# Mutating a minibinder against a bacterial hemerythrin-like domain-containing protein

Target sequence: MAFIDWNDTYSVGVTHIDNQHKQLVRIINELHDAMGAGKGKEVMGKVLFELIQYVNTHFKTEEEYMVKFGYSDYDSHRYEHEKLTDEVKRFHEDFKSGNAIVTIQIMNFLRNWLLDHILVKDKKFGKFLNEKGLN

Starting binder sequence: SSELRQVRILIEILEDFFPAAEAAYRAKRAGRPVPPERYGFASYSLAKAADMVRFVRAQLRELRRQRRELEAQ

Folding the sequences together gives this model.
């Protein structure tokens, strides 16, 4: 059983965004499973690369929609995206320095990101997009 | 801009990441031990190492294009 099983209650009602969120769930699960096997450091290259892809793709997708449809919470949403980007940079710097606890720190951050950003803020945004006809 | 700042951060990370991935791929292709690195590439198959190098190169190319566009604004 995966650490986080995707559940339809996680859906924000927009298929393209849901697929990107599923990518983050896979990243969290992969890191969690590797940590449980004592192999967290061995997967960090893959995890870091996948986070970079997620950050570049997902944020661009959401911010483009927000501008296109005039979403009122755009600045707040962009601030959260900047915060994740900064944490990815910090995790990379700590990882390069050989900090042994960096894998625990990034996993806890990503789980909290899932709970706060995706399940709260992106659901609200998804409802807004649905009202504009996007699914 | 916030977008330019994000692109610059991602490029910085990948520019550190790419030489390690490429060195690992070249070592595996030649049947030699992977040089010391922290990203875990020693555990990759040759095929996985080749894929990683290809994907990182493509991502760097695209991010550098985005940076040029944003800097011209």
């Amino acid at each position: 059983m995966a650490f986080i099983d995707w559940n339809d209650t996680y859906s924000v009602g927009v298929t393209h965004i849901d697929n990107q969120h599923k990518q983050l769930v896979r990243i969290i699960n992969e890191l969690h499973d590797a940590m449980g096997a004592g192999k967290g450091k061995e997967v960090m290259g893959k995890v870091l690369f996948e986070l970079i892809q997620y950050v570049n793709t997902h944020f661009k997708t959401e911010e483009e929609y927000m501008v296109k449809f005039g979403y009122s919470d755009y600045d707040s949403h962009r601030y959260e995206h900047e915060k994740l980007t900064d944490e990815v940079k910090r995790f990379h710097e700590d990882f390069k320095s050989g900090n042994a606890i960096v894998t625990i720190q990034i996993m806890n951050f990503l789980r909290n990101w899932l709970l706060d950003h995706i399940l709260v803020k992106d659901k609200k945004f998804g409802k807004f997009l649905n009202e504009k006809g996007l699914n | 801009s916030s977008e330019l700042r994000q692109v610059r951060i991602l490029i910085e990370i990948l520019e550190d990441f790419f030489p390690a991935a490429e060195a690992a791929y070249r070592a595996k292709r030649a049947g030699r031990p992977v040089p010391p690195e922290r990203y875990g590439f020693a555990s990759y198959s040759l095929a996985k190492a080749a894929d990683m190098v290809r994907f990182v190169r493509a991502q760097l190319r695209e991010l550098r294009r985005q940076r040029r566009e944003l800097e011209a604004q």

The target is a bacterial hemerythrin-like domain-containing protein, and the site lies across its helices. Target F49, I52, V55 and V88 offer nonpolar surface, with polar and charged residues such as Q53, N56, D86, K89, H92 and K96 nearby. The 73-residue binder meets this site with helix 1, a loop and helix 2.

All structures and binding effects here are predictions from computed interfaces, not measurements. Each mutant is made from the best design so far, initially the starting binder, and compared with it. Mutations always refer to binder residues.

## R5→A and L10→A

Our model estimates that R5→A with L10→A greatly diminishes binding. On binder helix 1, R5 forms a salt bridge with target D86, and L10 rests against target I52, V55 and N56. Alanine has neither the charge nor the reach for these roles, and the mutant cannot be placed reliably. Either loss could be responsible.

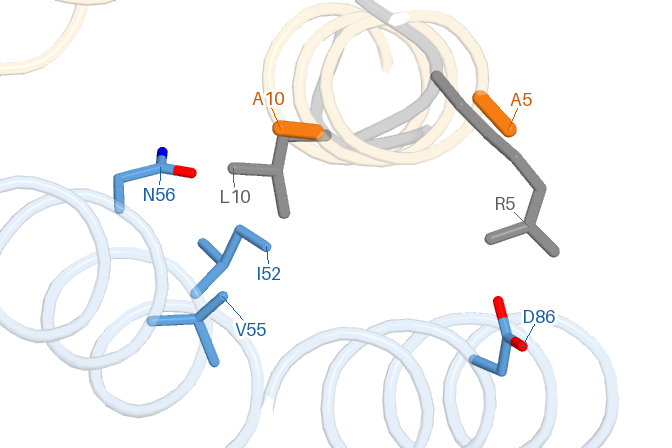
Binder L10→A and R5→A, with old side chains in gray, new ones in orange, and target I52, V55, N56 and D86 in blue. Here and below, any dashes link polar atoms that lie close in one sampled model; some don't hold up in repeat predictions, and the text doesn't count them.

## V56→W

Binding is evaluated for V56→W, which is predicted to hurt it. On helix 2, valine touches target F49, and tryptophan also reaches I52 and Q53. However, binder Y39 loses its backbone hydrogen bond to target G45, and binder L10 leaves target V55. The large ring may gain its contacts by displacing the rest of the binder.

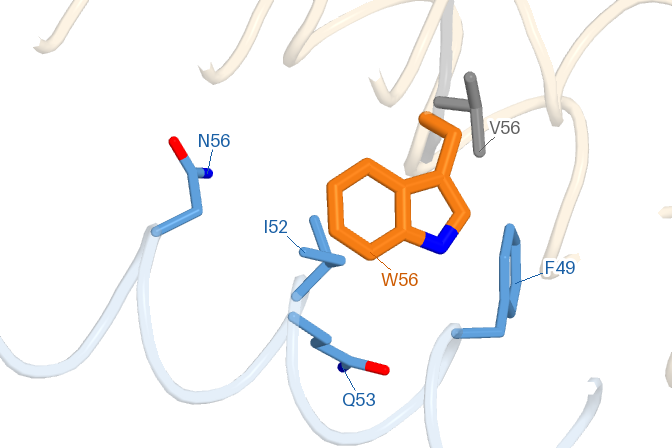
V56→W near target F49, I52, Q53 and N56, with the old binder laid onto the new pose.

## L10→F and I13→R

Consider L10→F with I13→R. Predicted affinity is sharply lowered, and no dependable binding arrangement emerges. Binder L10 originally contacts target I52, V55 and N56, while its helix 1 neighbor I13 sits among target I52, V88 and H92. Burying arginine's charge there is probably costly, although this pair cannot separate the mutations.

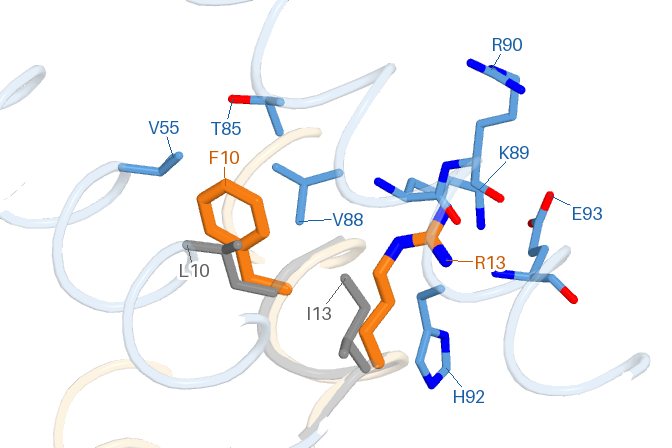
I13→R and L10→F laid onto the earlier pose, near target V55, T85, V88, K89 and H92.

## L10→R, D16→E and Q59→K

As far as predicted binding goes, combining L10→R, D16→E and Q59→K is highly detrimental. Arginine brings charge to leucine's place beside target I52 and V55. Glutamate lengthens a side chain that already bonds with target H92 and K96, and lysine replaces a helix 2 glutamine that only grazes the target. Without a reliable modelled complex, the cause stays open.

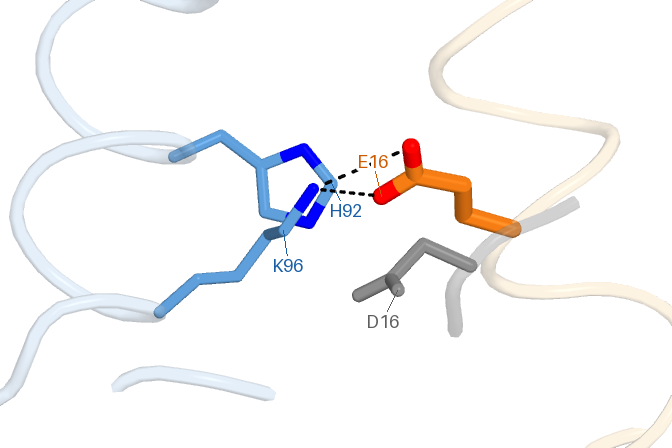
D16→E beside target H92 and K96.

## I13→L

The modelled interaction between the target and the I13→L mutant benefits. Leucine keeps isoleucine's contacts with target I52 and H92 and exchanges V88 for K89. Nearby, binder Q6 and L10 gain interactions with target T85. These side chains are isomers, so the gain probably comes from shape, with leucine branching farther from the backbone. This becomes the best design so far.

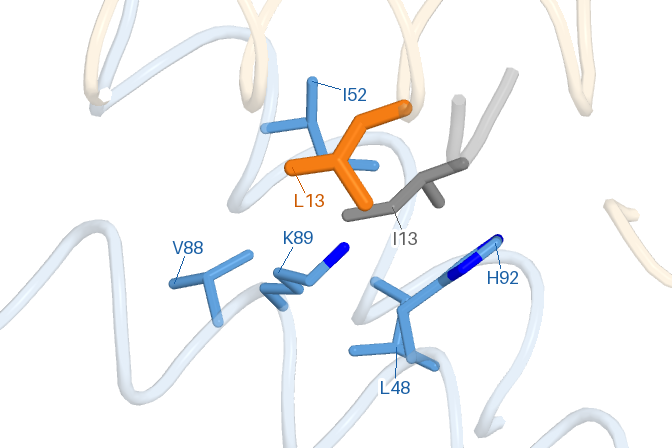
I13→L among target L48, I52, V88, K89 and H92.

## L10→F, F17→G and M52→Q

If you make L10→F, F17→G and M52→Q in this binder, predicted binding goes up greatly. Where L10 leans on target T85, phenylalanine also covers V55 and N56. Glycine gives up nearly all of F17's packing against target F49 and I52. On helix 2, Q52 keeps methionine's contact with target F49 and adds a hydrogen bond to target Q53.

Binder L14 and Y39 now meet target F49, perhaps using room that F17 vacates, and Y39 gains a backbone hydrogen bond with target K46. No mutation can be credited alone, and all three are carried forward.

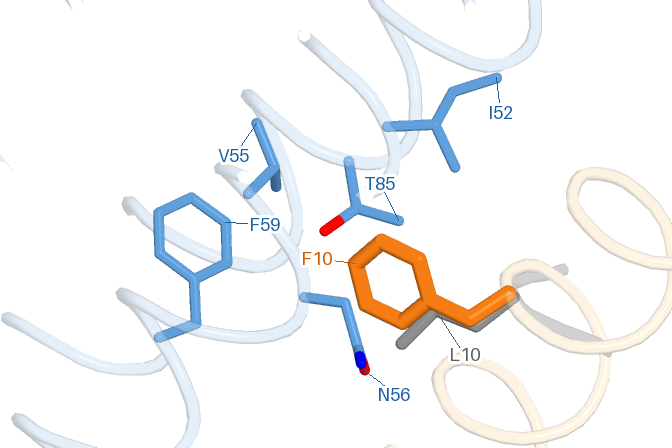
L10→F among target I52, V55, N56, F59 and T85.

## L13→T and D16→N

Our model estimates that L13→T with D16→N severely diminishes binding. Threonine offers less nonpolar surface to target I52, K89 and H92. Asparagine can still form hydrogen bonds, but lacks the charge for aspartate's salt bridge to target K96. Both changes may contribute to the lack of a well-defined complex.

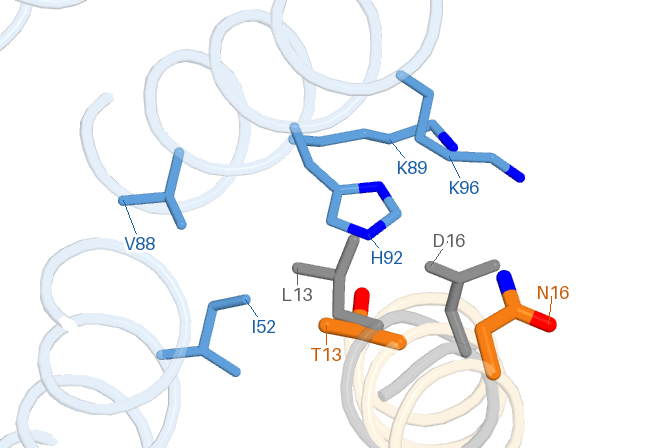
L13→T and D16→N laid onto the earlier pose, near target I52, V88, K89, H92 and K96.

## R38→K

Binding is evaluated for R38→K, which in the model neither helps nor hurts appreciably. In the binder loop, lysine preserves the packing against target F95 but drops the hydrogen bond to the backbone of target K96. That bond appears dispensable when a long, positive side chain remains. R38 is kept.

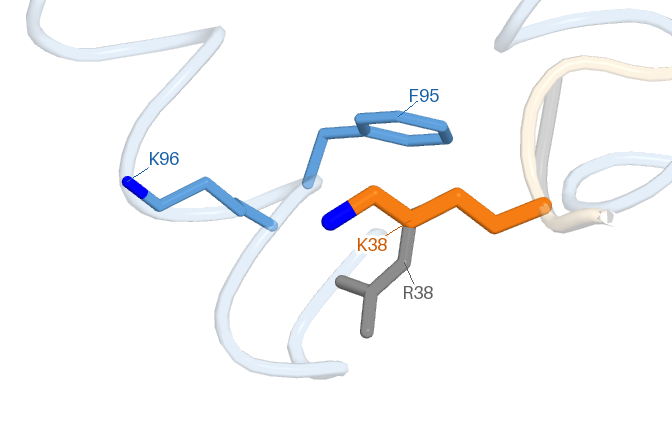
R38→K beside target F95 and K96.

## S2→T, F41→Y and S43→N

Consider S2→T, F41→Y and S43→N. Relative to the best design so far, predicted affinity is lowered. At the start of helix 1, threonine keeps serine's hydrogen bond to target E82 and adds bonding to R78. In the loop, however, the ring at 41 moves from target F49 to K46, and N43 loses serine's hydrogen bond to that lysine. Binder Y39 also loses its bond to target H92, so the loop's losses may outweigh the gains.

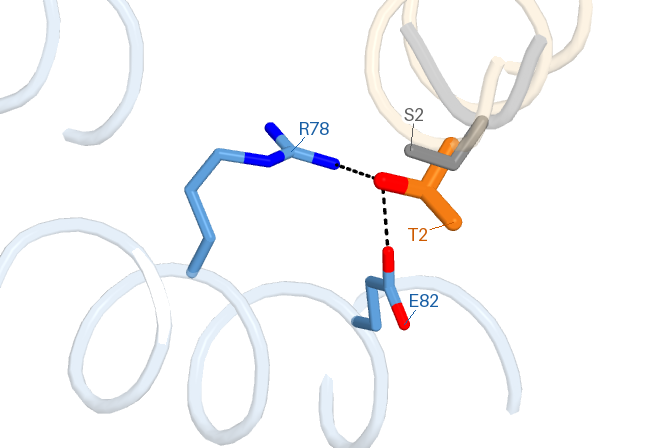
S2→T beside target R78 and E82.

## L13→Y

As far as binding the target goes, L13→Y is predicted to be detrimental. Tyrosine retains target I52 and H92 and trades K89 for F49 and V88. Meanwhile, binder F10 loses target T85 and binder L14 loses target I52. The ring seems too bulky to fit without disturbing its neighbors on helix 1.

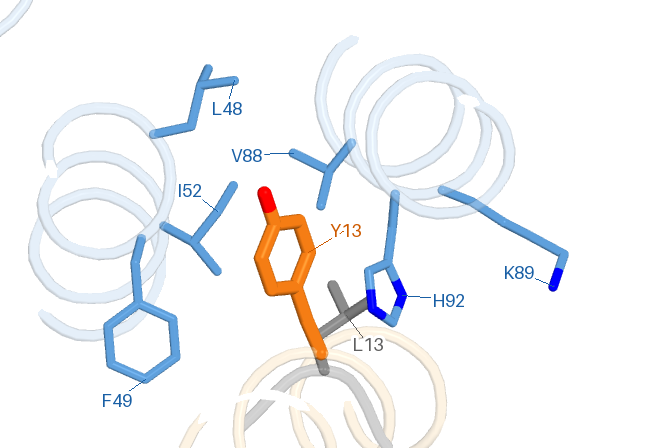
L13→Y among target F49, I52, V88, K89 and H92.

## E3→Y, L13→E and V56→N

With E3→Y, L13→E and V56→N, the computed interaction suffers badly. Binder E3 normally lies against target R78, L13 against target I52, K89 and H92, and V56 against target F49 and Q53. Making the latter two polar plausibly spoils their packing, but the mutant gives no trustworthy structure in which to check.

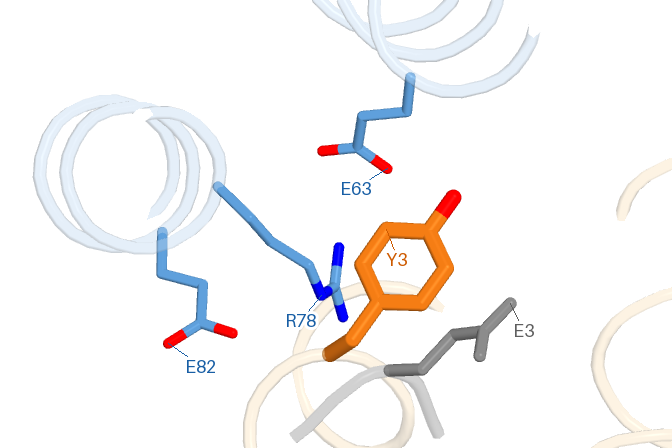
E3→Y laid onto the earlier pose, near target E63, R78 and E82.

## F10→R

If you make F10→R, predicted binding goes down. Arginine keeps target N56, touches F59 and forms a salt bridge with E63, but gives up the ring's contacts with target V55 and T85. A new charge pair apparently does not repay the lost nonpolar packing.

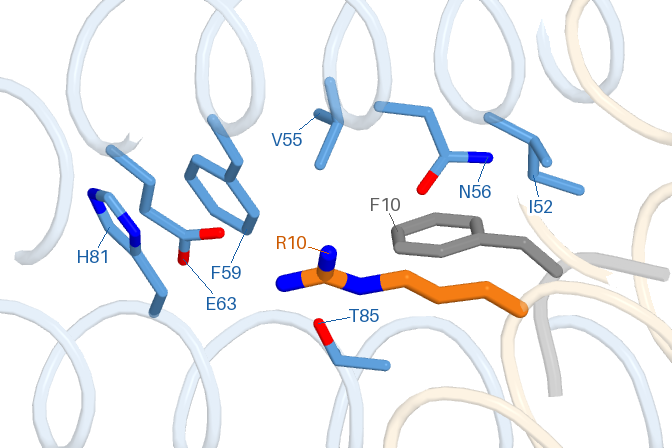
F10→R among target V55, N56, F59, E63 and T85.

## L13→S, R38→P and A49→L

Our model estimates that L13→S, R38→P and A49→L together diminish binding. Serine hydrogen-bonds to target H92 but no longer reaches K89. Proline still touches target F95 but lacks arginine's bond to the K96 backbone, and binder position 49 makes no consistent contact either way. Binder D16 also loses its salt bridge to target K96, suggesting a looser hold on this end of the site.

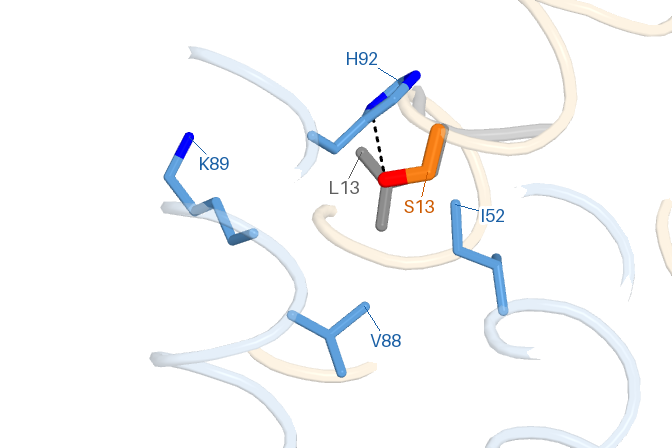
L13→S among target I52, V88, K89 and H92.

## F41→T and Q59→M

Binding is evaluated for F41→T with Q59→M, a pair predicted to hurt it greatly. Threonine removes the loop ring that rests on target F49, and methionine cannot reproduce glutamine's hydrogen bonds to target T57 and the Q53 backbone. The binder's placement becomes uncertain, and either change could explain why.

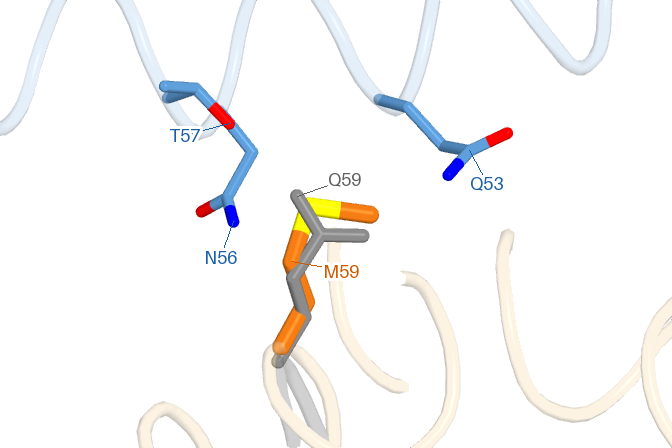
Q59→M laid onto the earlier pose, near target Q53, N56 and T57.

## R38→F

Consider R38→F. Expected affinity is much lower. Arginine engages target F95 and the K96 backbone, whereas phenylalanine finds no lasting partner. Next door, binder Y39 loses its packing on target G45 and its backbone bond with target K46. Since lysine is tolerated here, the rigid, uncharged ring may be unsettling the loop.

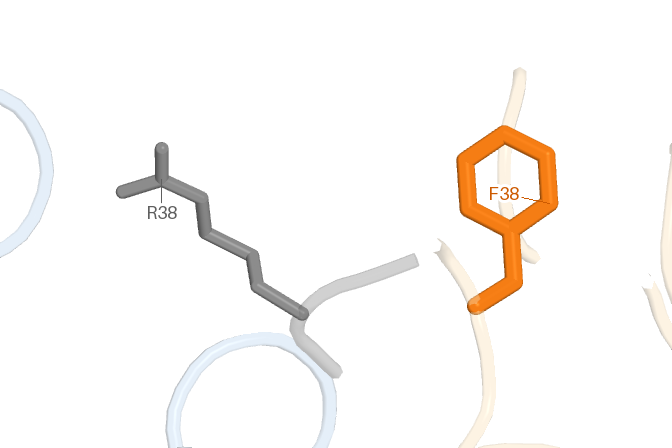
R38→F with the old binder laid onto the new pose and no target residue close enough to draw.

## I9→K and Q59→F

For predicted binding, I9→K with Q59→F is strongly detrimental. On helix 1, I9 lies against target T85 and K89, so lysine would put like charges close together. Phenylalanine cannot supply Q59's hydrogen bonds to target Q53 and T57. Both explanations are tentative, since no convincing complex is obtained.

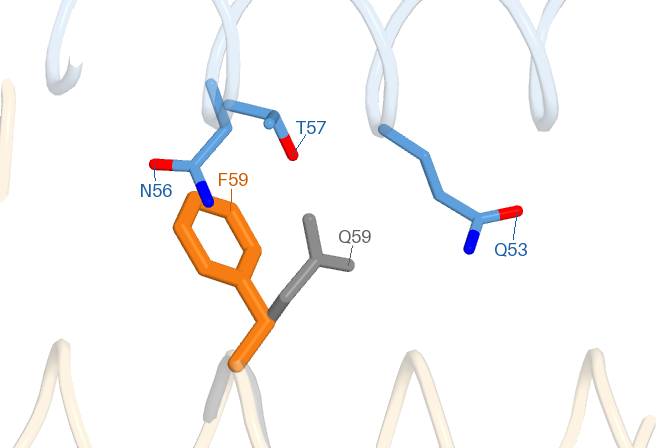
Q59→F laid onto the earlier pose, near target Q53, N56 and T57.

## Q52→N and E62→W

With Q52→N and E62→W, both on helix 2, the predicted interaction benefits. The shorter asparagine keeps the hydrogen bond to target Q53 but leaves F49. Tryptophan gives up a salt bridge with target K60, still packs against it, and hydrogen-bonds to target E64. Its ring may suit lysine's hydrocarbon stem while its NH suits the acid, though neither mutation is tested alone. Both are carried forward.

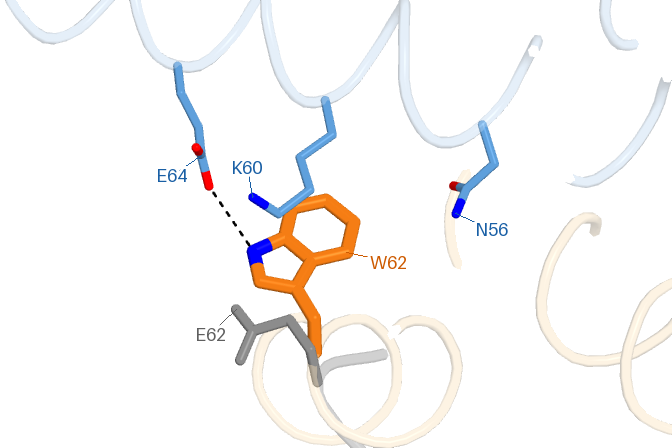
E62→W near target N56, K60 and E64.

## S43→N, V56→I and L63→Q

If you make S43→N, V56→I and L63→Q, predicted binding goes down steeply. N43 loses serine's hydrogen bond to target K46, and I56 keeps target F49 but loses Q53. On helix 2, Q63 replaces leucine's packing against target N56 with a hydrogen bond. These modest changes do not readily explain so large a drop.

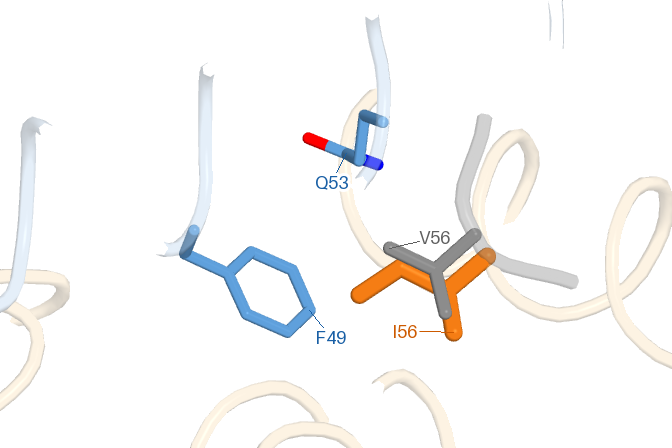
V56→I beside target F49 and Q53.

## What this target wants from a binder

The best design overall is the Q52→N and E62→W mutant. Relative to the start it carries L10→F, I13→L, F17→G, M52→N and E62→W, and it is predicted to bind far better, with a confidently modelled interface.

Final sequence: SSELRQVRIFIELLEDGFPAAEAAYRAKRAGRPVPPERYGFASYSLAKAADNVRFVRAQLRWLRRQRRELEAQ

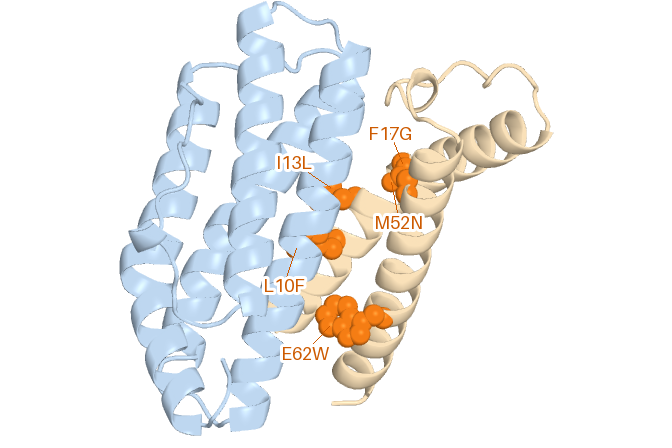
The final complex, with the target in pale blue, the binder in pale orange and side chains that differ from the start as orange spheres.

The predictions favor a closely fitted nonpolar center on helix 1. Binder position 13 does best with leucine against target I52, K89 and H92, outperforming isoleucine and tyrosine in direct comparisons. At position 10, phenylalanine against target V55, N56 and T85 is preferred to arginine. Around this center, the best design keeps salt bridges from binder R5, E12 and D16 to target D86, K89 and K96, respectively.

In the loop, the predictions favor a flexible, positive side chain at 38. The best design also retains aromatic Y39 and F41 against target F49, and S43 bonded to target K46. On helix 2, it uses amides at 52 and 59 for target Q53, a compact valine at 56, and tryptophan at 62 for target K60 and E64. Among these loop and helix 2 positions, only 38 and 56 are tested singly.

The predictions argue against large rings at 13, 38 and 56. Less directly, through combined mutations, they disfavor polar or charged residues at 13 and replacement of D16, F41, S43 or Q59. Judge each side chain by its effect on the whole interface, because a new contact can come at the expense of those around it.